Designing an antibody against a RelE family toxin

The target is a type II toxin-antitoxin system RelE family toxin from Nocardiaceae: MTPNRYSVTFTSSAKRDLKKIAKHDRKLATDLLDFAENLGGNPRPHGCTKLTDREGYRVRFGDFRILYLVLDKEVEVHVFRVGDRKEVY

The starting antibody Fv, numbered sequentially along each chain: VH: QVQLVESGGNVVQPGRSLRLSCTASGFDFGWFKMHWVRQAPDKGLEWVAIITGGGGRTFYADSVKGRFTISRDNSKDTLYLQMNSLRAEDTAVYYCAKEGYYYSPEYSRDVWGQGTTVTVSS VL: DIQMTQSPSTLSASVGDRVTITCRASQSVKSYLAWYQQKPGKAPKLLIYKASSLQSGVPSRFSGSGSGTEFTLTISGLQPDDFATYYCQQLNSGYTFGQGTKVEIK

This is the structural model for those sequences.
Amino acid sequence: MTPNRYSVTFTSSAKRDLKKIAKHDRKLATDLLDFAENLGGNPRPHGCTKLTDREGYRVRFGDFRILYLVLDKEVEVHVFRVGDRKEVY
Amino acid sequence: QVQLVESGGNVVQPGRSLRLSCTASGFDFGWFKMHWVRQAPDKGLEWVAIITGGGGRTFYADSVKGRFTISRDNSKDTLYLQMNSLRAEDTAVYYCAKEGYYYSPEYSRDVWGQGTTVTVSS
Amino acid sequence: DIQMTQSPSTLSASVGDRVTITCRASQSVKSYLAWYQQKPGKAPKLLIYKASSLQSGVPSRFSGSGSGTEFTLTISGLQPDDFATYYCQQLNSGYTFGQGTKVEIK
Repeated sequence: MTPNRYSVTFTSSAKRDLKKIAKHDRKLATDLLDFAENLGGNPRPHGCTKLTDREGYRVRFGDFRILYLVLDKEVEVHVFRVGDRKEVY
Repeated sequence: QVQLVESGGNVVQPGRSLRLSCTASGFDFGWFKMHWVRQAPDKGLEWVAIITGGGGRTFYADSVKGRFTISRDNSKDTLYLQMNSLRAEDTAVYYCAKEGYYYSPEYSRDVWGQGTTVTVSS
Repeated sequence: DIQMTQSPSTLSASVGDRVTITCRASQSVKSYLAWYQQKPGKAPKLLIYKASSLQSGVPSRFSGSGSGTEFTLTISGLQPDDFATYYCQQLNSGYTFGQGTKVEIK
């Protein structure tokens, strides 16, 4: 039984990812942040995908991906990457 | 069917308070940013406030800062606007509106309510 | 704070006309611009989002163009249902509306 809301935090890497996006498109960065924070209300939404090569999940936001861990015991979501699905990113 | 229904509009005296509600149905309410937008009689649209899906961030137009508070209760699919220290210039039809996410097509649909009327007069 | 200026304020046209409404931003809003139609006594209806994307259910005679600071809404072959007031709104920084353009029957 999950609680009503998980605490959502961003790692240093995810924060750097968002700052890099914000330099070119502040609205996009803000929308990505807001979308990721919604995981607190539902950490495993329809459309999330479990990562194959490491622990965690990803969700889509257009061409972007948000990668995160769900710590059910701690009632926490840790966002560790935000980026365009293109590898050059 | 996606719907937004505003309520709570009334006639009040200057300096009084009023609370507006907006009930949502037909979509995952907590996933979307919500706005209040107002329109004074025979005037254009004026954006008032926004709140994020989880409620963690809010922003206000300068004309209402410090007097109005936007909030939401996602367990009731309801958006609120608490309006304090009302002035004659706050007289308007108040709309709630759902904002889509432009870079994510599955979240791109925008919806408006029908409006609720607030009249502030002495 | 980004100001949005629409032109013209009022436009008279006949059914079948091509109508062009312009919206200018005081600074770049990239493509974060929406166009709305509003009829008296009704809520606004979204026509165009992200400057040029047509909202579902909106007739293809409506089109949007532009980026940065200058944007255009075009109605090709004006219909009786199109006599209304049109607003642009930027969503890049704040959520500022233009002052509106009333399209009237000639």

All structures and binding effects here come from computed predictions, not laboratory measurements.

1. Problem: Heavy Tyr103, in CDR-H3, rests against target Leu28 and shares a backbone hydrogen bond with Gly62. Where does swapping tyrosine 103 to asparagine leave predicted binding relative to the starting design? Solution: Ahead, making this variant the current lead. Asn103 touches Leu28 and Phe61, and heavy Tyr101 gains a hydrogen bond to target Asn38. However, the Gly62 bond disappears, as do heavy Lys33's salt bridge to target Asp34 and heavy Gly54's bond to Asn38, so the contacts do not readily explain the gain.

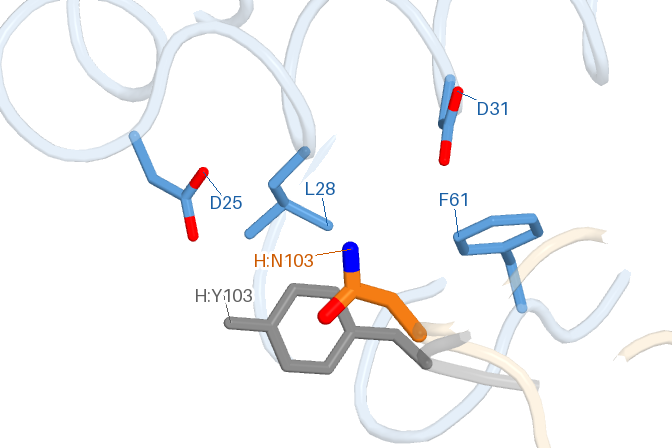
Heavy tyrosine 103 (old side chain, gray) to asparagine (new, orange), with target Asp25, Leu28, Asp31 and Phe61 in blue. Each close-up shows one of several predicted models, with close polar atoms joined by dashes; the discussion ignores those that don't recur across predictions.

2. Problem: Light Lys30, in CDR-L1, touches target Asp25 and hydrogen-bonds to the His24 backbone. Is lysine 30 to leucine a predicted downgrade from the current lead? Solution: No, a lateral move, so the lead stands. Leucine keeps only the Asp25 contact, while heavy Lys33 regains its bridge to target Asp34. The His24 bond seems dispensable.

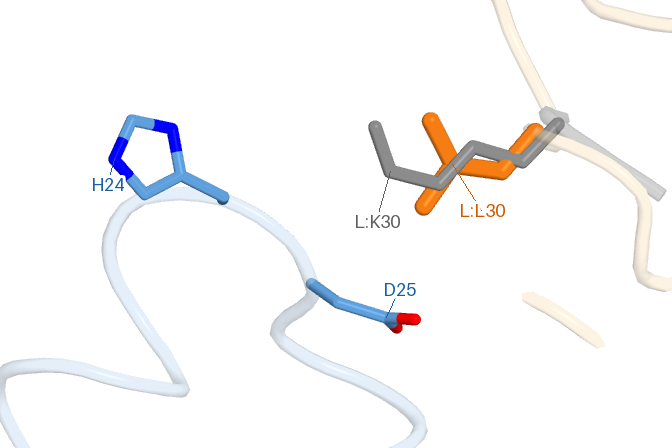
Light lysine 30 to leucine, beside target His24 and Asp25.

3. Problem: In CDR-H2, heavy Gly54 grazes target Arg5 and Asn38, and heavy Gly55 has no lasting contact. Heavy Tyr101, in CDR-H3, lies against target Asp31, Phe35 and Phe61 and hydrogen-bonds to Asn38. Do glycine 54 to glutamine, glycine 55 to valine and tyrosine 101 to tryptophan together raise, lower or preserve predicted binding? Solution: They raise it, and all three join the current lead. Gln54 touches Gly41 and Asn38, with a backbone hydrogen bond to the latter, and Val55 meets Glu37. Trp101 loses the Asn38 bond but adds Asp34. Fuller coverage of the target helix probably helps, though no single swap can be credited.

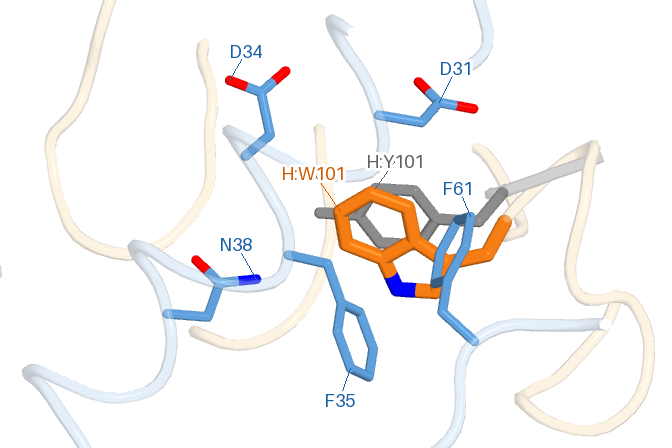
Heavy tyrosine 101 to tryptophan, among target Asp31, Asp34, Phe35, Asn38 and Phe61.

4. Problem: In CDR-H2, heavy Thr52 brushes target Asp34 and heavy Arg57 forms salt bridges with Asp34 and Glu37. Heavy Trp101 covers target Asp31, Asp34, Phe35 and Phe61. Do threonine 52 to serine, arginine 57 to asparagine and tryptophan 101 to tyrosine reduce predicted binding? Solution: Yes, and none is kept. Ser52 still brushes Asp34, Asn57 loses steady contact, and Tyr101 trades Asp34 for the Asn38 bond. Removing a positive charge beside two acids is a plausible cause, but is not tested alone.

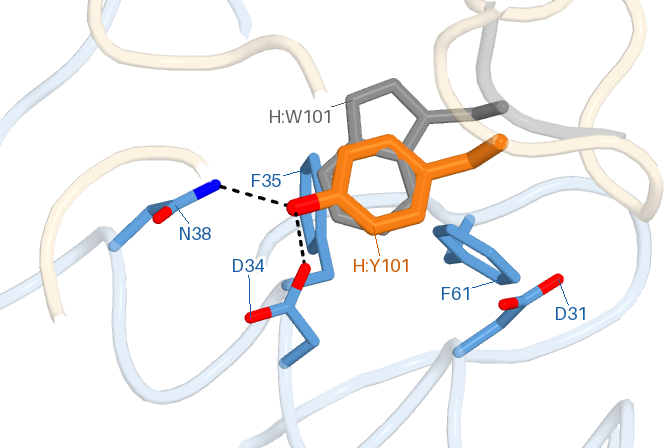
Heavy tryptophan 101 to tyrosine, among target Asp31, Asp34, Phe35, Asn38 and Phe61.

5. Problem: Heavy Lys33, in CDR-H1, pairs with target Asp31 and sits near the like-charged Lys27. Is lysine 33 to arginine expected to keep, gain or lose binding? Solution: It is likely to gain, and becomes the current lead. Arg33 remains near Lys27 but bridges both Asp31 and Asp34, probably because its broad guanidinium group can span the two. New hydrogen bonds also link heavy Asn103 to target Asp31 and light Tyr95 to target Lys27.

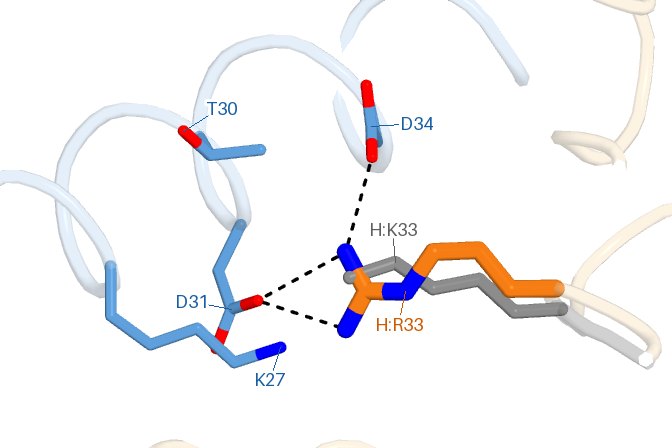
Heavy lysine 33 to arginine, near target Lys27, Thr30, Asp31 and Asp34.

6. Problem: Heavy Gly53 skims target Asn38, and heavy Glu99, in CDR-H3, pairs with target Lys27 near Asp31. Light Tyr32, in CDR-L1, touches target Asp25 and Lys27, hydrogen-bonding to Asp25. Where do heavy glycine 53 to phenylalanine, heavy glutamate 99 to aspartate and light tyrosine 32 to tryptophan leave predicted binding? Solution: Far behind the current lead. Phe53 meets Asp34 and Asn38, and Trp32 keeps tyrosine's contacts and adds Leu28. But Asp99 loses the salt bridge, perhaps being too short, and heavy Gln54 and Asn103 let go of target Gly41 and Asp31, respectively. The added bulk may also contribute.

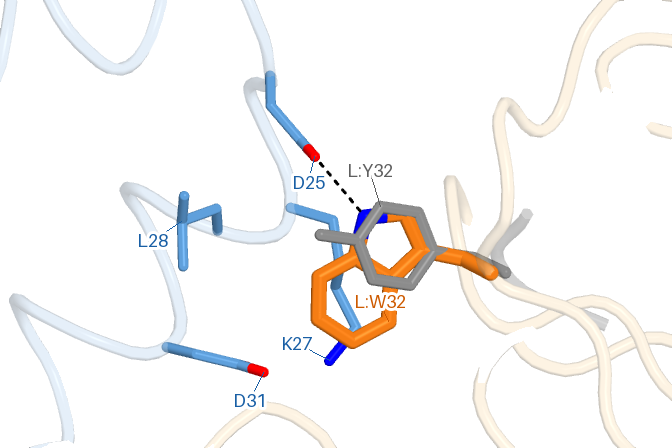
Light tyrosine 32 to tryptophan, near target Asp25, Lys27, Leu28 and Asp31.

7. Problem: Heavy Gly30, in CDR-H1, hardly reaches target Asn38. Should glycine 30 to aspartate count as a predicted downgrade? Solution: No, it is about level, and the lead stays. Aspartate makes equally faint contact, suggesting that this edge position contributes little.

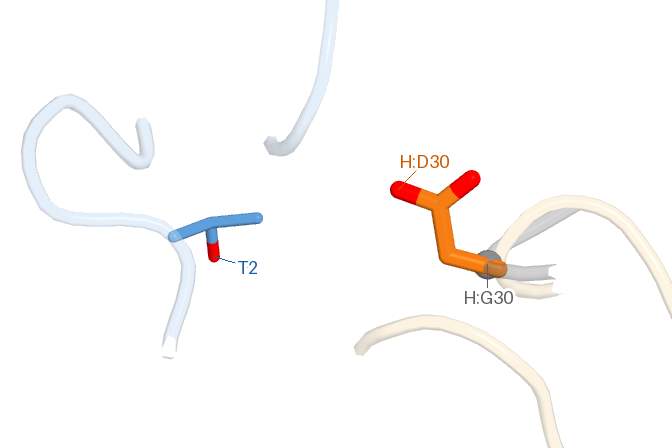
Heavy glycine 30 to aspartate, with target Thr2.

8. Problem: Heavy Trp31, in CDR-H1, nestles against target Phe35, Asn38, Leu39 and Pro45, with a backbone hydrogen bond to Asn38. Heavy Gly53 skims Asn38, while heavy Asn103 touches target Leu28 and Phe61 and bonds to Asp31. Do tryptophan 31 to phenylalanine, glycine 53 to tyrosine and asparagine 103 to arginine raise, lower or preserve predicted binding? Solution: They lower it sharply and are dropped. No reliable bound arrangement emerges, so there are no contacts to interpret. Crowding at 53 or 103 is only a guess.

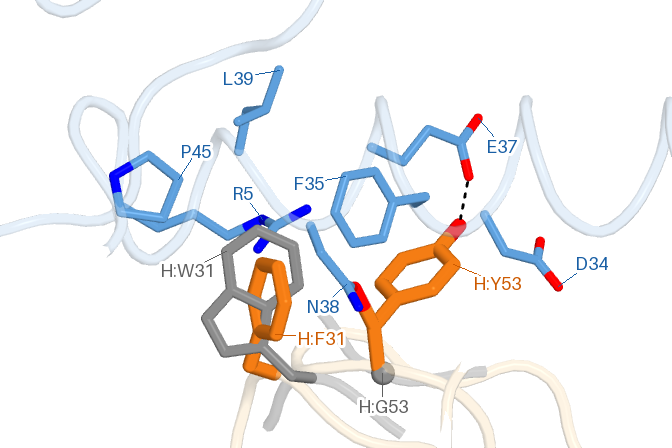
Heavy tryptophan 31 to phenylalanine and glycine 53 to tyrosine, near target Asp34, Phe35, Asn38, Leu39 and Pro45.

9. Problem: Light Tyr32 hydrogen-bonds to target Asp25 and leans on Asp25 and Lys27. Does tyrosine 32 to phenylalanine alone reduce predicted binding? Solution: Yes, greatly, so tyrosine stays. Phe32 still touches Asp25 but loses the bond and the Lys27 contact. Hydrogen bonds from heavy Asn103, heavy Ser104 and light Lys30 vanish too. The hydroxyl appears to anchor this side of the interface.

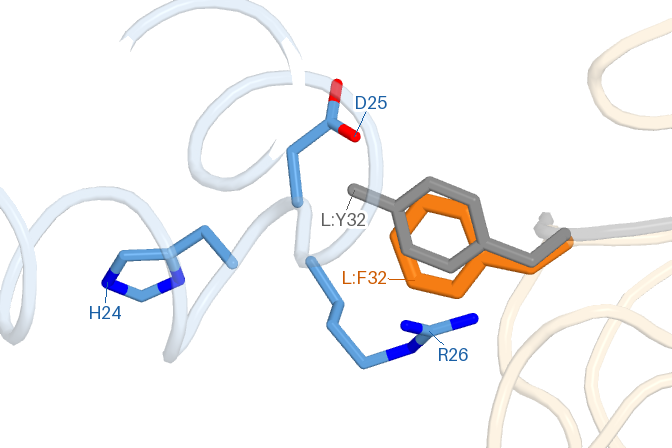
Light tyrosine 32 to phenylalanine, the old binder overlaid on the new pose, near target His24, Asp25 and Arg26.

10. Problem: Heavy Trp31 covers target Phe35, Asn38, Leu39 and Pro45, heavy Arg33 bridges target Asp31 and Asp34, and heavy Tyr107, in CDR-H3, touches Phe35. With tryptophan 31 to histidine, arginine 33 to histidine and tyrosine 107 to phenylalanine, is binding expected to hold, rise or fall? Solution: It is likely to fall far below the current lead. The antibody docks differently, with His31 on Phe35 and Phe61, His33 bonding to Asn38, and Phe107 on target Arg26 and Lys27. Histidine is mostly uncharged, so lost salt bridges may underlie the shift, though the swaps act together.

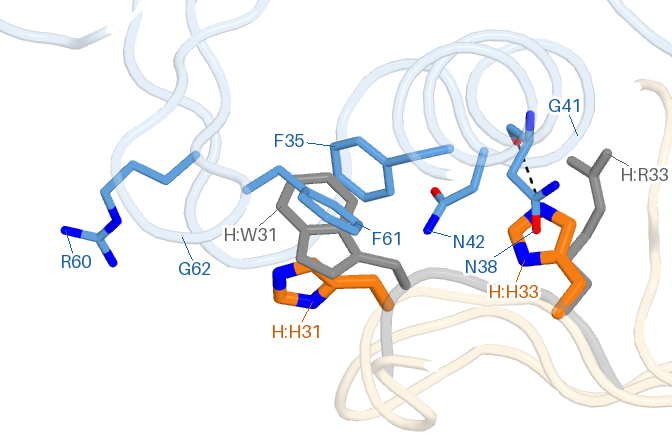
Heavy tryptophan 31 and arginine 33 to histidine, the old binder overlaid on the new pose, near target Phe35, Asn38 and Phe61.

11. Problem: Heavy Ser104, in CDR-H3, touches target Phe61 and hydrogen-bonds to the Gly62 backbone. Where does serine 104 to alanine stand in predicted binding? Solution: Level with the current lead, which remains. Alanine keeps the Phe61 contact, and heavy Glu106 picks up a bond to the Gly62 backbone, possibly compensating for the missing hydroxyl.

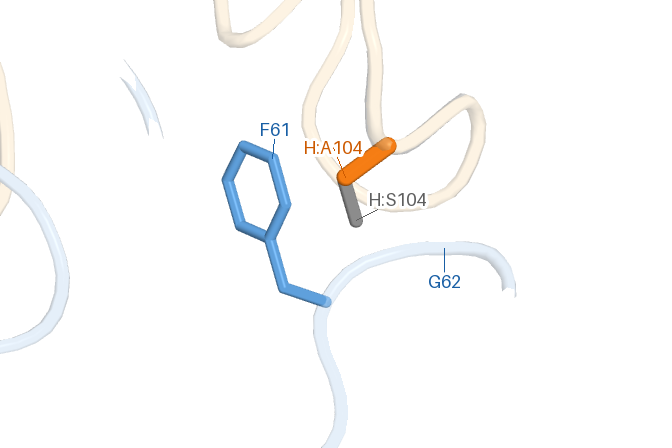
Heavy serine 104 to alanine, beside target Phe61 and Gly62.

12. Problem: Heavy Trp31 spreads over target Phe35, Asn38, Leu39 and Pro45. Is tryptophan 31 to methionine a predicted downgrade? Solution: No, essentially a sideways step, and it is not adopted. Methionine retains just the Phe35 contact and the backbone bond to Asn38. These may be what matters here, and a flexible hydrophobic side chain can supply them.

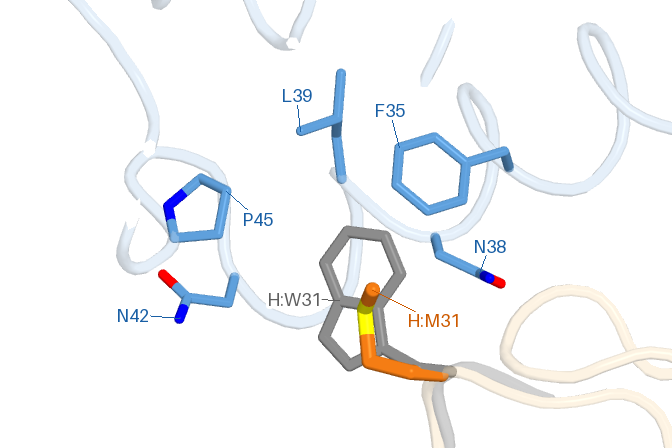
Heavy tryptophan 31 to methionine, near target Phe35, Asn38, Leu39 and Pro45.

13. Problem: Light Asn92, in CDR-L3, only grazes target Lys27. Does asparagine 92 to glutamine raise, lower or preserve predicted binding? Solution: It preserves it, leaving the lead unchanged. The longer amide still only grazes Lys27, so it apparently adds nothing.

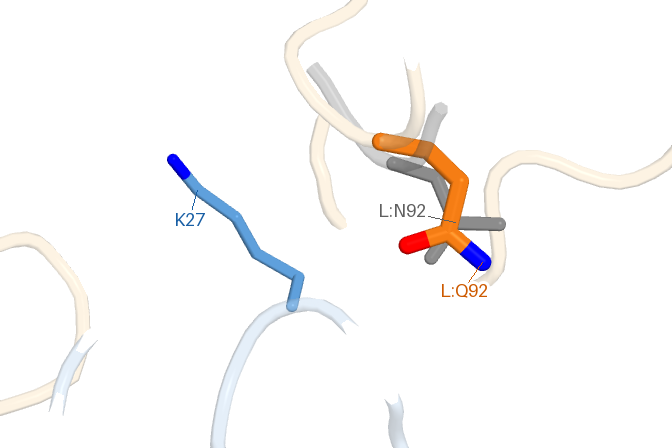
Light asparagine 92 to glutamine, beside target Lys27.

14. Problem: Heavy Arg33 forms salt bridges with target Asp31 and Asp34, close to Lys27. Does arginine 33 to serine reduce predicted binding? Solution: Yes, severely, so arginine stays. No dependable docking is found. Serine is short and neutral, so this lone swap suggests that a long, positive side chain here matters much more than any repulsion from Lys27.

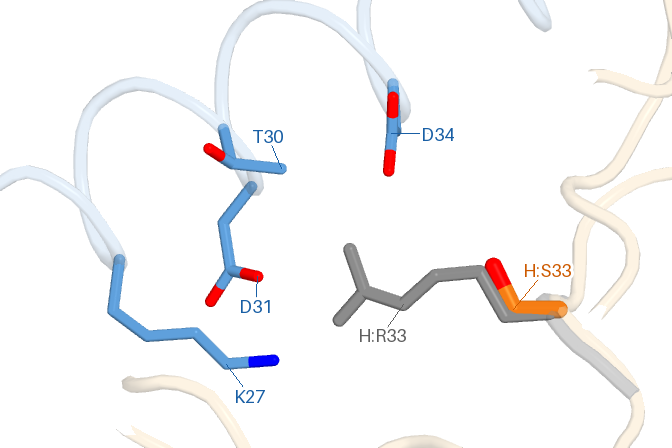
Heavy arginine 33 to serine, overlaid on the earlier design's pose, near target Lys27, Thr30, Asp31 and Asp34.

15. Problem: Heavy Gly53 skims target Asn38, heavy Trp101 covers target Asp31, Asp34, Phe35 and Phe61, and heavy Tyr107 touches Phe35. Are glycine 53 to serine, tryptophan 101 to arginine and tyrosine 107 to alanine expected to keep, gain or lose binding? Solution: They are likely to lose a great deal, and are discarded. The complex cannot be placed with confidence. Stripping two aromatic rings from Phe35 is a reasonable suspect, although the swap at 53 cannot be excluded.

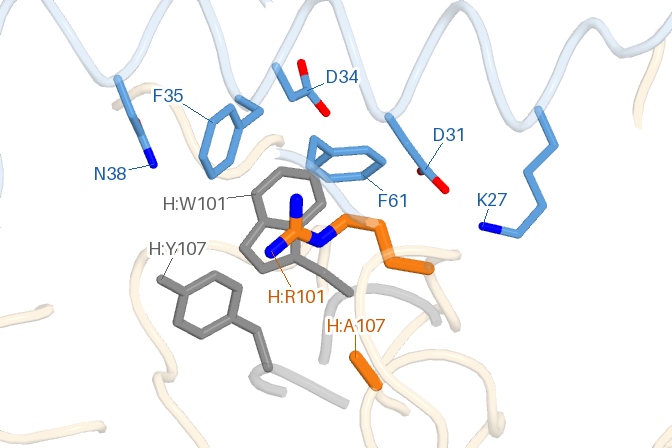
Heavy tryptophan 101 to arginine and tyrosine 107 to alanine, near target Asp31, Asp34, Phe35 and Phe61.

16. Problem: Heavy Phe32, in CDR-H1, and heavy Thr52 brush target Asn38 and Asp34, respectively. Heavy Ser104 touches target Phe61 and bonds to the Gly62 backbone. Where do phenylalanine 32 to leucine, threonine 52 to leucine and serine 104 to aspartate leave predicted binding? Solution: Far behind the current lead. Leu32 has no steady contact, Leu52 presses on Asp34, and Asp104 keeps serine's contacts while lying closer against Gly62. Light Lys30 and Tyr95 lose their bonds to target His24 and Lys27. These changes do not clearly explain so large a drop.

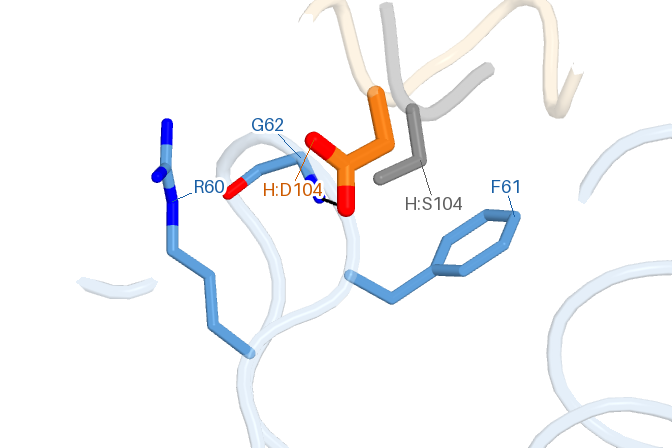
Heavy serine 104 to aspartate, near target Arg60, Phe61 and Gly62.

17. Problem: Light Asn92 sits at the fringe of target Lys27. Is asparagine 92 to aspartate a predicted downgrade? Solution: No, about even, and the lead holds. Despite the opposite charges, no salt bridge forms, presumably because the contact is too distant. Light Lys30 loses its bond to target His24 at no evident cost.

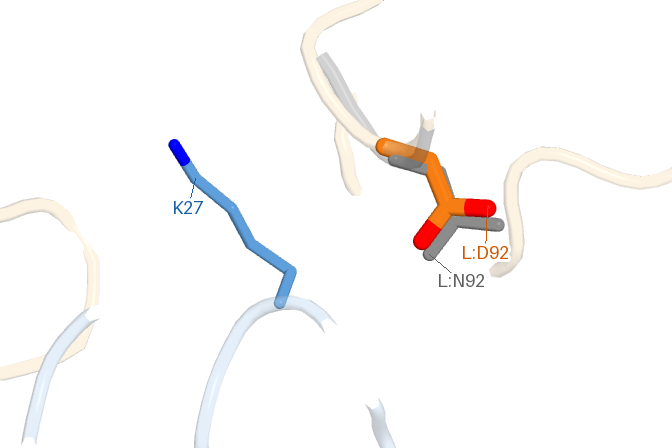
Light asparagine 92 to aspartate, beside target Lys27.

The best design overall is variant 5, which carries heavy Arg33, Gln54, Val55, Trp101 and Asn103. It has a confidently modelled interface and is predicted to bind far better than the start.

Its sequence is: VH: QVQLVESGGNVVQPGRSLRLSCTASGFDFGWFRMHWVRQAPDKGLEWVAIITGQVGRTFYADSVKGRFTISRDNSKDTLYLQMNSLRAEDTAVYYCAKEGWYNSPEYSRDVWGQGTTVTVSS VL: DIQMTQSPSTLSASVGDRVTITCRASQSVKSYLAWYQQKPGKAPKLLIYKASSLQSGVPSRFSGSGSGTEFTLTISGLQPDDFATYYCQQLNSGYTFGQGTKVEIK

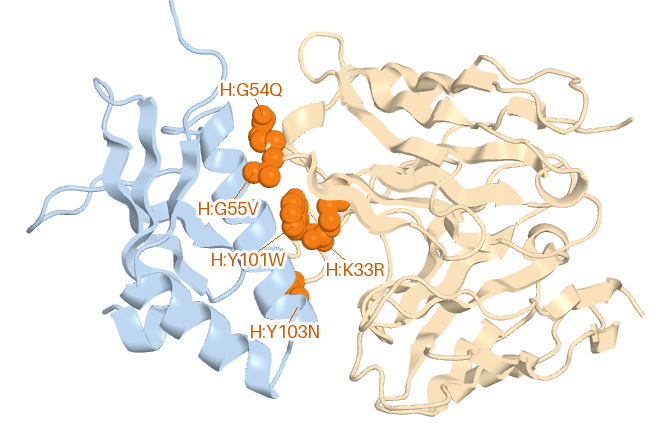
The final complex, with the target pale blue, the binder pale orange and the changed side chains as orange spheres.

What does this target want from a binder? The predictions favor a long, positive side chain at heavy 33, preferably arginine, facing target Asp31 and Asp34, and a hydrogen-bonding tyrosine at light 32 facing target Asp25. Single swaps support both. Heavy 103 does better as asparagine than tyrosine beside target Leu28 and Phe61, and heavy 31 accepts tryptophan or methionine against target Phe35.

Combined swaps suggest, less firmly, keeping heavy Arg57 for target Asp34 and Glu37, heavy Glu99 for target Lys27, aromatic rings at heavy 101 and 107 around target Phe35, and heavy Gln54 and Val55 along the helix. Heavy 30 and 104 and light 30 and 92 tolerate the single swaps tried, without gain. The predictions argue against removing the charge at heavy 33 or the hydroxyl at light 32. Replacing heavy Gly53 also deserves caution, since every variant that does so fares far worse, though always alongside other swaps.